How can a small protein grip a surface where oily side chains lie right beside charged ones? The site on this target, NADH-quinone oxidoreductase subunit NuoE, combines a hydrophobic, partly aromatic patch with a cluster of arginines and a glutamate, so a binder must cover nonpolar surface without stranding charges. All structures and effects described here are expectations from computation, not measurements, and may not reflect real binding.

Target sequence: MLDEEDEVFKEVLSSFPARRRYLIRILQTVQHKLGYLPEEGMEKVAQHVGISEAEIFGVATFYNQFRFVPLGKYHIVVCMGTACHTMGGQLILDGFERELEVKVGGVTPDRQYSLERVGCIGCCTKAPVVVINGVIYPKMTPYKVTEVLAALRDKDTEVSEEAQ

Starting binder sequence: GPYSKAELYQVEIIVGLNFPKEIDEFDAKHGVNAPVSDDAAIALGKQAAAKMPDLKDEEAFIQVFREWFKAN

Every change is made in the binder. Each design is built on the running best and compared with it, beginning with the starting binder.

Q: Is the predicted effect of p.Ile14Val with p.Arg66Lys on affinity positive, negative, or null?

A: Strongly positive, and both changes are carried forward. Neither position, in helices 1 and 4, keeps contact with the target before or after, so any effect is presumably indirect. The binder's tail joins the interface: Trp68 and Phe69 settle against target Arg21, and the Asn72 backbone hydrogen-bonds to target Arg19. This may outweigh the contacts lost at binder Gln10, Pro20 and Ile23.

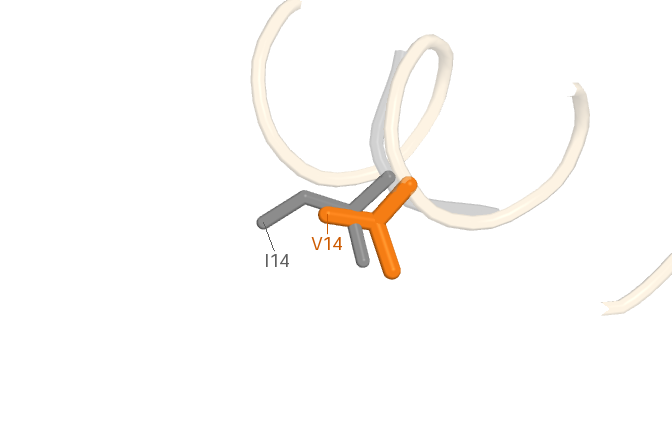
The site of p.Ile14Val, with the old side chain gray and the new one orange; target residues, blue in these close-ups, are too distant to appear here. Each close-up shows one of several predicted models, with close polar atoms joined by dashes; a bond that most other predictions lack is treated as absent in the text.

Q: Tell me whether the variant with p.Ile13Leu and p.Asp27Val is predicted to gain or lose affinity.

A: Neither; predicted affinity is about unchanged, and the running best stands. In helix 1, Leu13 keeps target Phe62 and Tyr63 while trading Val59 for Ile24. In helix 2, Val27 gives up the aspartate's salt bridge to target Arg21 and hydrogen bond to target Tyr22. Either those bonds are dispensable or the leucine compensates.

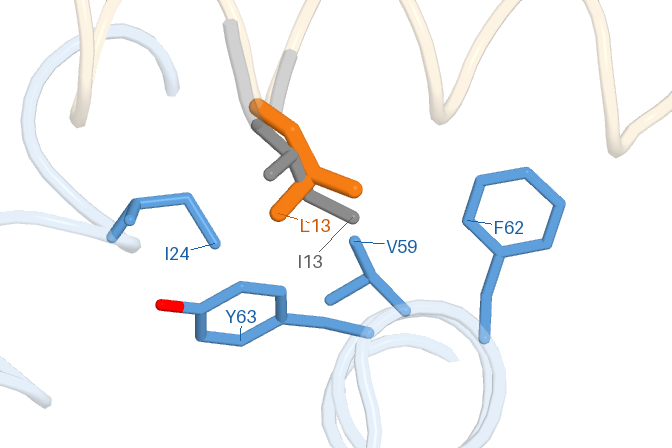
The p.Ile13Leu change beside target Ile24, Val59, Phe62 and Tyr63.

Q: Are p.Ala6Lys and p.Asp27Ala together expected to be affinity-enhancing or affinity-reducing?

A: Expected to be sharply reducing. Lys6 in helix 1 rests on target Phe62 as alanine does. Ala27 loses the aspartate's bonds and only grazes target Tyr22, while binder Val32 and Asn72 lose backbone hydrogen bonds to target Arg21. Since Val27 also lacks the salt bridge, that loss alone is an unlikely explanation; a charge beside the phenylalanine may contribute.

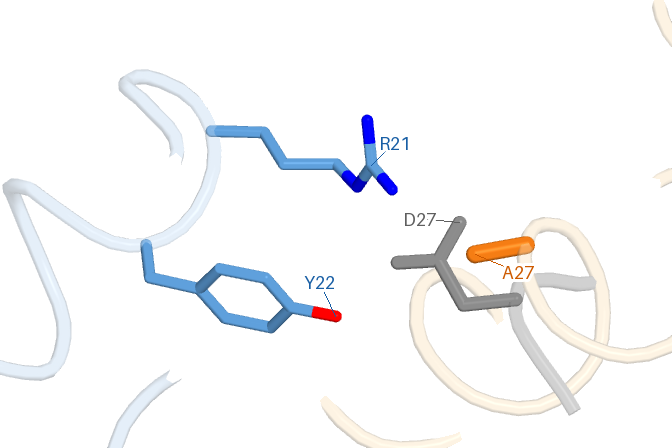
The p.Asp27Ala change with target Arg21 and Tyr22.

Q: Could you check whether p.Gln10Arg with p.Leu17Gln gives the target a stronger predicted partner than the running best?

A: No, a much weaker one is predicted, with no reliable placement on the target. Both positions lie in helix 1, where Gln10 only brushes target Phe62 but Leu17 nestles against target Ile24, Gln28 and Tyr63. Making that leucine polar plausibly costs hydrophobic contact, though the new arginine could share the blame.

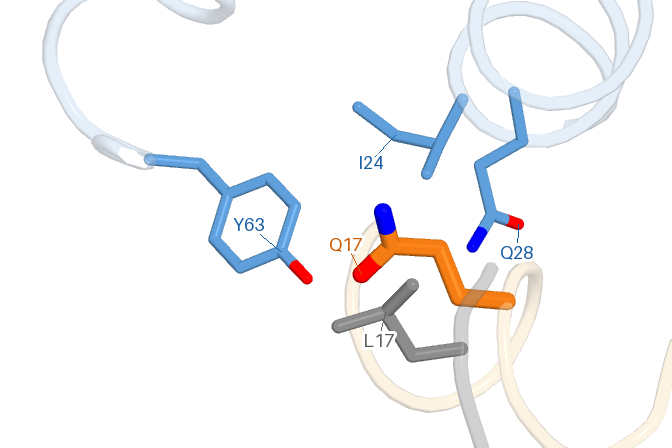
The p.Leu17Gln change, overlaid on the earlier design's pose, near target Ile24, Gln28 and Tyr63.

Q: What do p.Ile13Val and p.Asp24Tyr do to the modelled strength of the complex?

A: They weaken it greatly in the model, leaving the binding arrangement uncertain. In the running best, Ile13 meets target Val59, Phe62 and Tyr63, while Asp24 in helix 2 bonds to target Tyr22 and forms a salt bridge with target Arg25. Valine offers less hydrophobic surface and tyrosine lacks the charge, so either could matter.

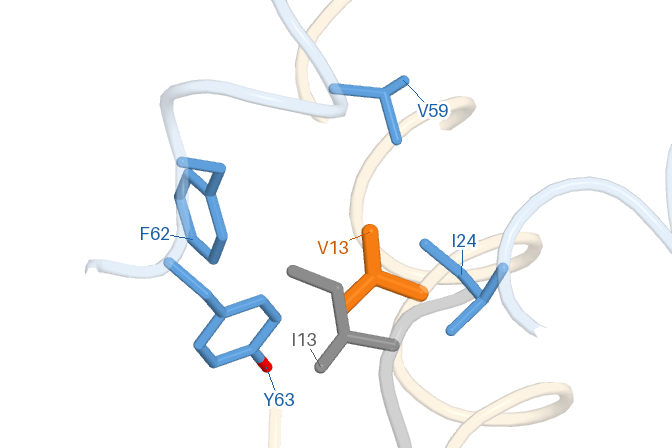
The p.Ile13Val change among target Ile24, Val59, Phe62 and Tyr63.

Q: Is the computed effect of p.Tyr9Val with p.Asn72Tyr on affinity positive, negative, or null?

A: Essentially null, so neither is kept. Val9 in helix 1 retains target Val59 and Phe62 but loses the tyrosine's contacts with target Gly58 and Glu55, hydrogen bond included. At the binder's tip, Tyr72 still engages target Arg19 and Arg20, although the backbone bond to Arg21 goes. Nonpolar contact may be the main job of position 9.

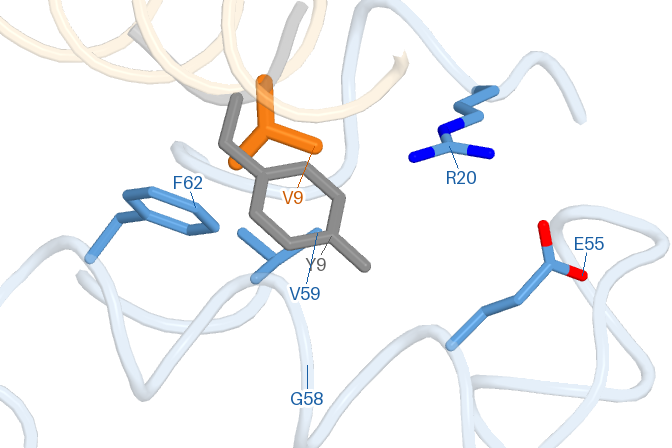
The p.Tyr9Val change with target Arg20, Glu55, Gly58, Val59 and Phe62.

Q: Tell me whether the variant with p.Gly16Glu and p.Pro20Val gains or loses affinity in the prediction.

A: It loses predicted affinity. Where Gly16 in helix 1 hardly reaches the target, glutamate presses against target Arg21, Tyr22 and Ile24 and hydrogen-bonds to the target backbone from Leu23 to Arg25. Val20 in helix 2 lies against target Arg25 as proline does, but binder Leu17 loses target Ile24. The new bonds may not repay the cost of burying a charge.

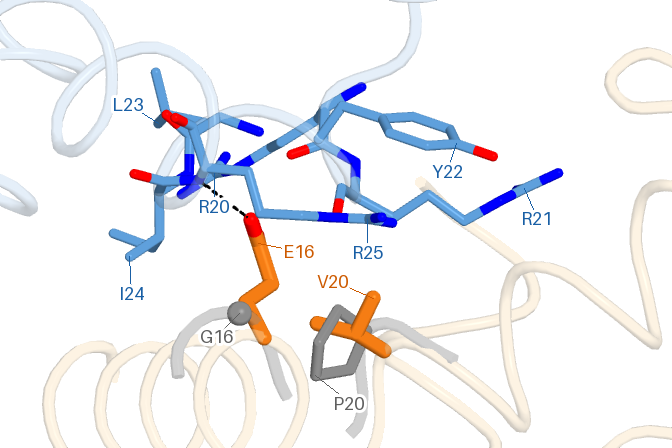
The p.Gly16Glu and p.Pro20Val changes along target residues Arg20 to Arg25.

Q: Should p.Glu12Tyr with p.Ile13Tyr be expected to enhance or reduce affinity?

A: A large reduction is expected, and no trustworthy complex emerges. Glu12 in helix 1 normally pairs its charge with target Arg20 and lies against target Ile24 and Val59, next to Ile13 on the hydrophobic patch. The adjacent rings remove that salt bridge and may crowd the helix off the surface.

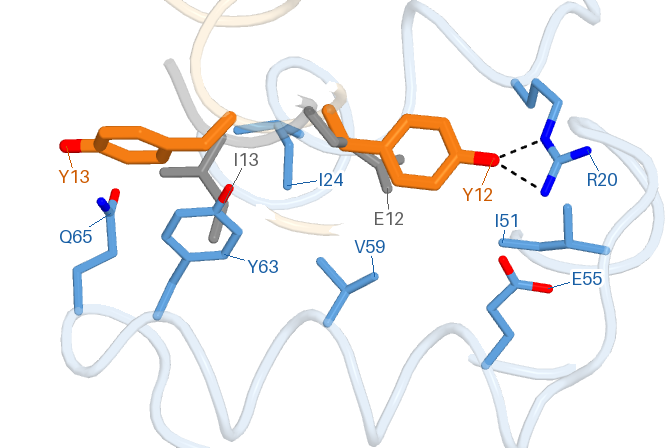
The p.Glu12Tyr and p.Ile13Tyr changes near target Arg20, Ile24, Glu55, Val59 and Tyr63.

Q: If you have time, could you check whether p.Pro20Asn with p.Ile23Leu makes a stronger predicted partner than the running best?

A: No, an equivalent one is predicted, and it is not adopted. In helix 2, Asn20 keeps the proline's contact with target Arg25 and adds a hydrogen bond, while Leu23 extends the isoleucine's reach from target Arg21 to Tyr22. The extra contacts bring no evident benefit, perhaps because water competes for such polar bonds.

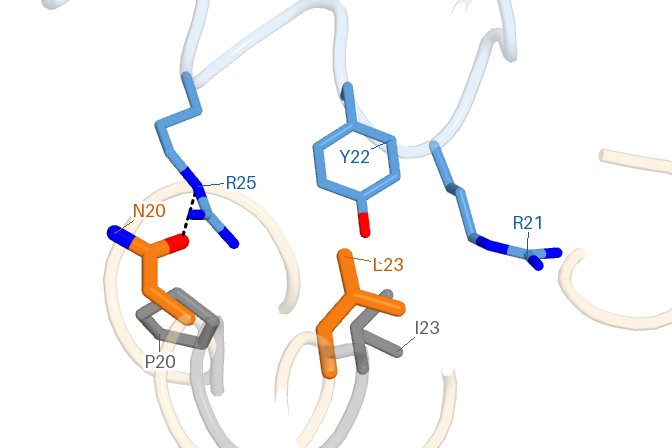
The p.Pro20Asn and p.Ile23Leu changes beside target Arg21, Tyr22 and Arg25.

Q: What do p.Pro20His and p.Ala48Met do to the predicted strength of the complex?

A: They strengthen it in the prediction, and both enter the running best. His20 still lies against target Arg25 and adds a backbone hydrogen bond to it, while binder Ile23 regains target Tyr22. Position 48 in helix 3 stays off the interface, so methionine could only help indirectly, perhaps through the fold. Neither change can be credited alone.

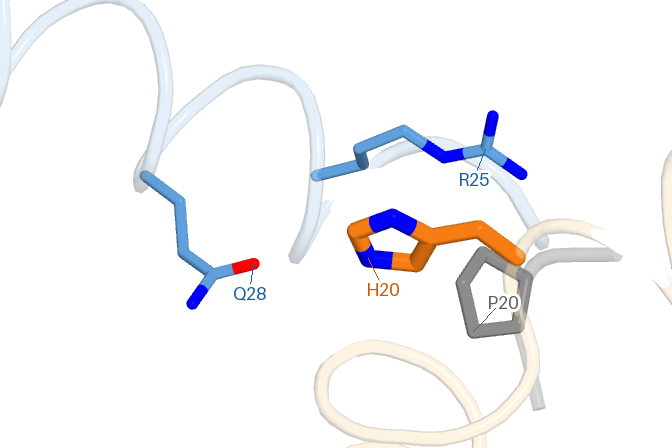
The p.Pro20His change with target Arg25 and Gln28.

Q: Is the modelled effect of p.Leu17Asp with p.Phe69Gln on affinity positive, negative, or null?

A: Strongly negative. Asp17 hydrogen-bonds to target Gln28 and Tyr63 but abandons target Ile24, and Gln69 in helix 4 loses the ring's contact with target Arg21. Binder Glu12, Asp27 and Asn72 also sit less closely against the target's arginines. As with Gln17, a polar group seems a poor substitute for leucine, though losing the phenylalanine may hurt too.

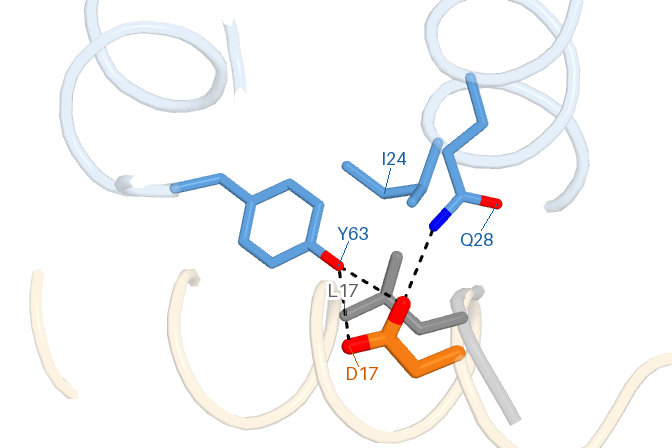
The p.Leu17Asp change with target Ile24, Gln28 and Tyr63.

Q: Tell me whether the variant with p.Glu12Ile and p.Asn33Tyr is computed to gain or lose affinity.

A: It loses computed affinity. Ile12 keeps target Ile24 and Val59 but cannot form the salt bridge to target Arg20. In the binder's loop, Tyr33 trades the asparagine's hydrogen bond to target Arg19 for close contact with it and a bond to the target Ala18 backbone. Binder Lys5 also parts from target Glu55, and binder Ile13 from target Val59, suggesting that helix 1 sits less well.

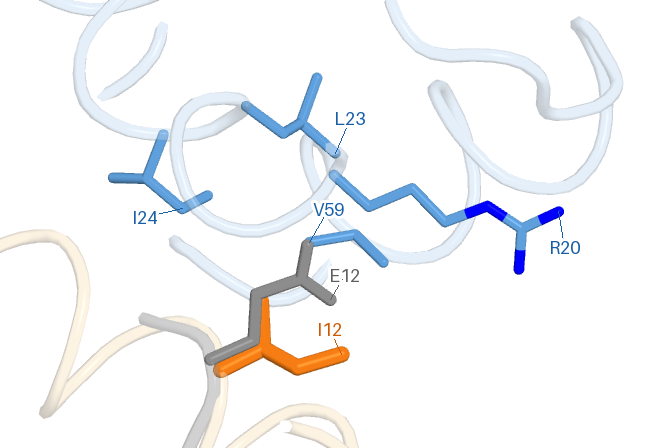
The p.Glu12Ile change near target Arg20, Leu23, Ile24 and Val59.

Q: Are p.Ile23Trp and p.Val36Trp expected to be affinity-enhancing or affinity-reducing?

A: Expected to be reducing. Trp23 keeps target Arg21 but loses Tyr22, and Trp36 in the loop lacks even the valine's faint contact with target Arg21. Binder Glu12, Ile13 and Asp27 lose close contacts as well, so the added bulk may disturb the fit without covering more target.

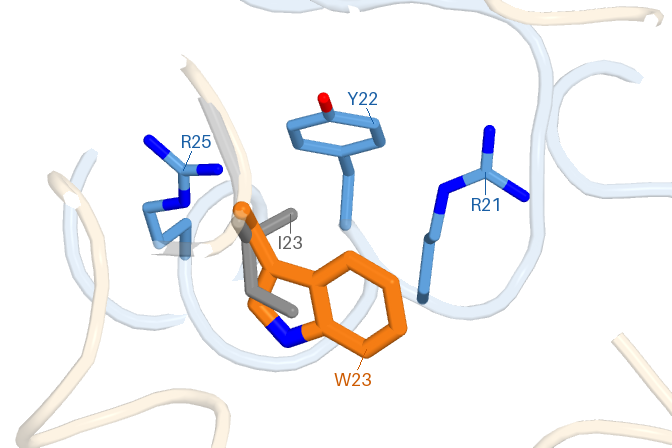
The p.Ile23Trp change with target Arg21, Tyr22 and Arg25.

Q: Could you check whether p.His20Ile with p.Asn33Thr gives the target a stronger modelled partner than the running best?

A: No, a far weaker one in the model, whose position on the target is unresolved. The changes replace the histidine that meets target Arg25 and the asparagine that hydrogen-bonds to target Arg19. Both new side chains branch next to the backbone, which might distort the local shape, but there are no dependable contacts to confirm this.

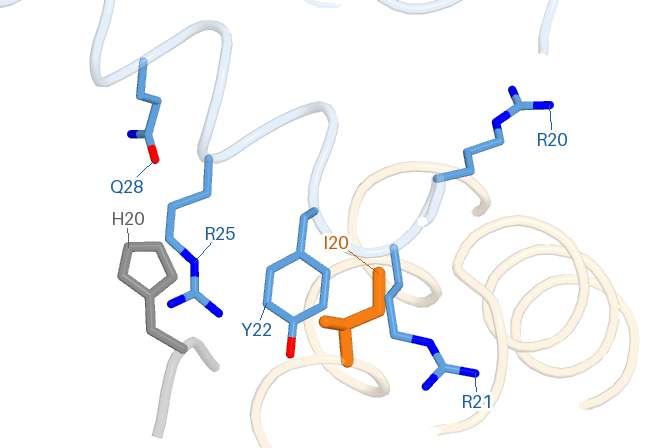
The p.His20Ile change, overlaid on the earlier design's pose, near target Arg20, Arg21, Tyr22, Arg25 and Gln28.

Q: What do p.His20Pro and p.Asn33Asp do to the computed strength of the complex?

A: Nothing notable is predicted, and the running best remains. The restored proline touches target Arg25 without the backbone hydrogen bond. Asp33 turns the hydrogen bond with target Arg19 into a salt bridge, and binder Val32 gains contact with that arginine. A gain may offset a loss, or histidine may matter little.

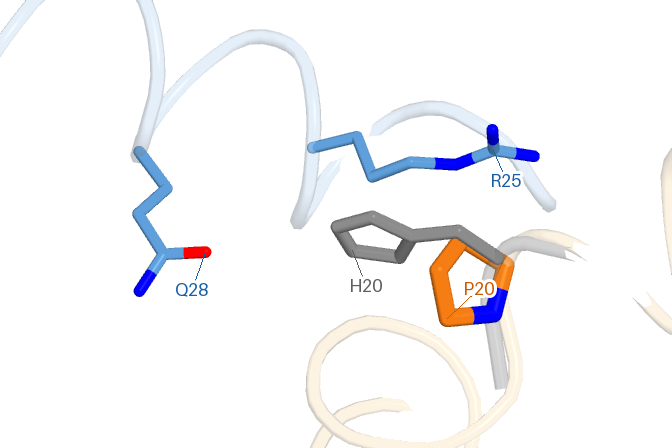
The p.His20Pro change with target Arg25 and Gln28.

Q: Is the expected effect of p.Val32Thr with p.Asn72Lys on affinity positive, negative, or null?

A: Strongly negative, with no convincing bound arrangement. Loop residue Val32 normally rests on target Pro17, and both it and Asn72 make backbone hydrogen bonds to target Arg19 and Arg21. Threonine makes a nonpolar contact polar, and lysine brings positive charge toward the arginines. Charge repulsion would fit the earlier tolerance of neutral Tyr72, but either change could be responsible.

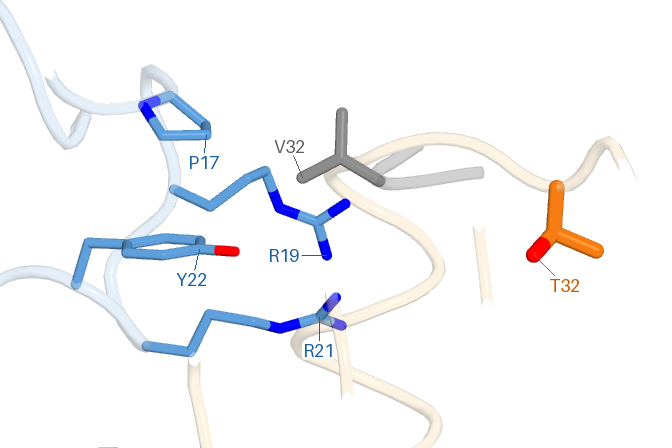
The p.Val32Thr change, overlaid on the earlier design's pose, near target Pro17, Arg19, Arg21 and Tyr22.

Q: Tell me whether the variant with p.Glu12Phe and p.Leu17Val is predicted to gain or lose affinity.

A: It loses predicted affinity. Phe12 touches target Arg20, Leu23 and Val59 but offers no salt bridge, and the shorter Val17 reaches only target Tyr63. Binder Ile13 shifts from target Val59 and Phe62 to Ile24, and binder Lys5 again loses target Glu55. Hydrophobic character alone seems insufficient without the right charge and reach.

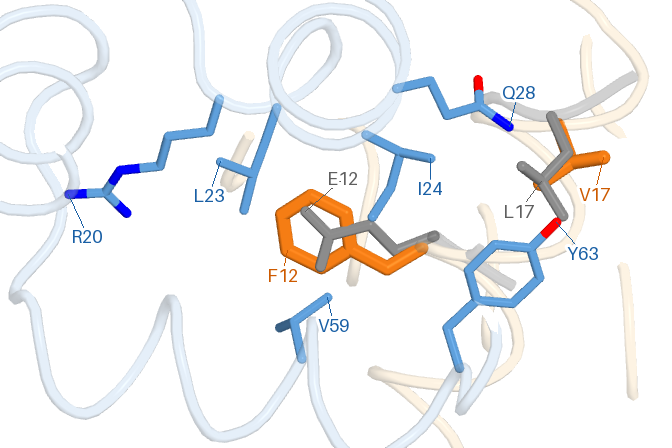
The p.Glu12Phe and p.Leu17Val changes among target Arg20, Leu23, Ile24, Gln28, Val59 and Tyr63.

Q: Is p.Glu12Gln with p.Ile13Phe expected to enhance or reduce affinity?

A: Expected to reduce it. Phe13 keeps the isoleucine's partners and adds target Ile24, Gln65 and Phe66, but Gln12 retains only target Val59. Binder Lys5 loses its salt bridge, and binder Leu17 leaves target Tyr63. Glutamine has nearly the shape of glutamate, which points to the missing charge, although the ring may also displace its neighbors.

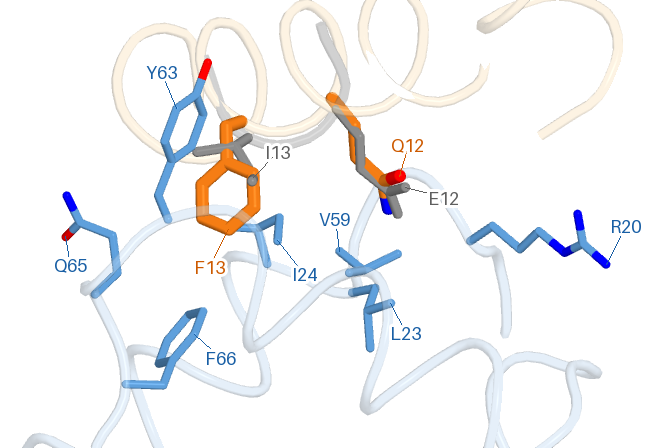
The p.Glu12Gln and p.Ile13Phe changes near target Arg20, Ile24, Val59, Tyr63, Gln65 and Phe66.

Q: Could you check whether p.Ile13Tyr with p.Asp27Gln gives the target a stronger predicted partner than the running best?

A: No, a much weaker one is predicted, and it cannot be placed with confidence. Tyrosine puts a large, hydroxyl-tipped ring where isoleucine meets target Val59, Phe62 and Tyr63, and glutamine removes the charge facing target Arg21. Both Tyr13 designs fare badly, which suggests a poor fit, though neither tests it alone.

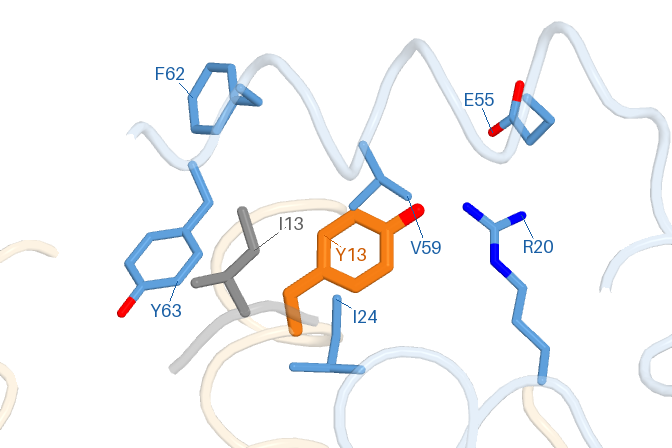
The p.Ile13Tyr change, overlaid on the earlier design's pose, near target Arg20, Ile24, Glu55, Val59, Phe62 and Tyr63.

The best design overall carries p.Ile14Val, p.Pro20His, p.Ala48Met and p.Arg66Lys. It has a confidently modelled interface and is predicted to bind far better than the starting binder, although only His20 among the changed residues contacts the target.

Final binder sequence: GPYSKAELYQVEIVVGLNFHKEIDEFDAKHGVNAPVSDDAAIALGKQMAAKMPDLKDEEAFIQVFKEWFKAN

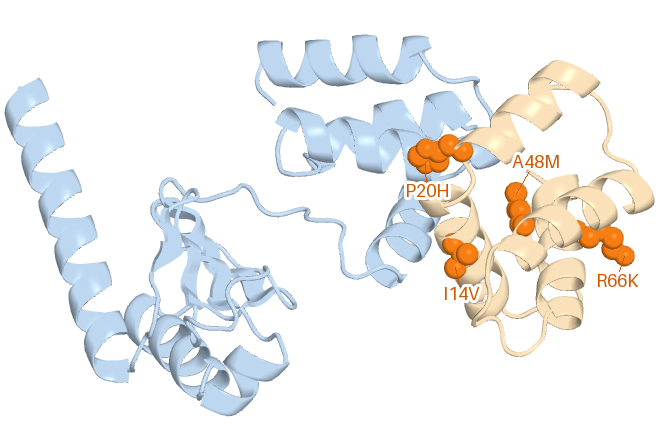
The whole final complex, with the target pale blue, the binder pale orange and the side chains that differ from the start as orange spheres.

What does this target want? The predictions favor a binder whose helix 1 covers the patch formed by target Ile24, Val59, Phe62 and Tyr63, with isoleucine or leucine at position 13, leucine at 17 and a side chain offering nonpolar surface at 9. Beside these, they favor Glu12 paired with target Arg20: every design replacing it fares worse, and wherever the complex can be placed, the bridge from binder Lys5 to target Glu55 also disappears.

Around the target's other arginines, the predictions favor acidic and hydrogen-bonding partners: binder Asp24 for Arg25, asparagine or aspartate at 33 for Arg19, and, less strictly, Asp27 for Arg21. Binder Val32 and Asn72 supply backbone bonds, Trp68 and Phe69 lie against target Arg21, and position 20 accepts histidine, proline or asparagine.

The predictions disfavor polar or shorter residues at binder position 17, aromatic rings at 12 and 13, glutamate at 16, tryptophan at 23 and 36, and new positive charges at the interface. Because the changes come in pairs, each preference is an inference, and added contacts alone do not assure a higher predicted affinity.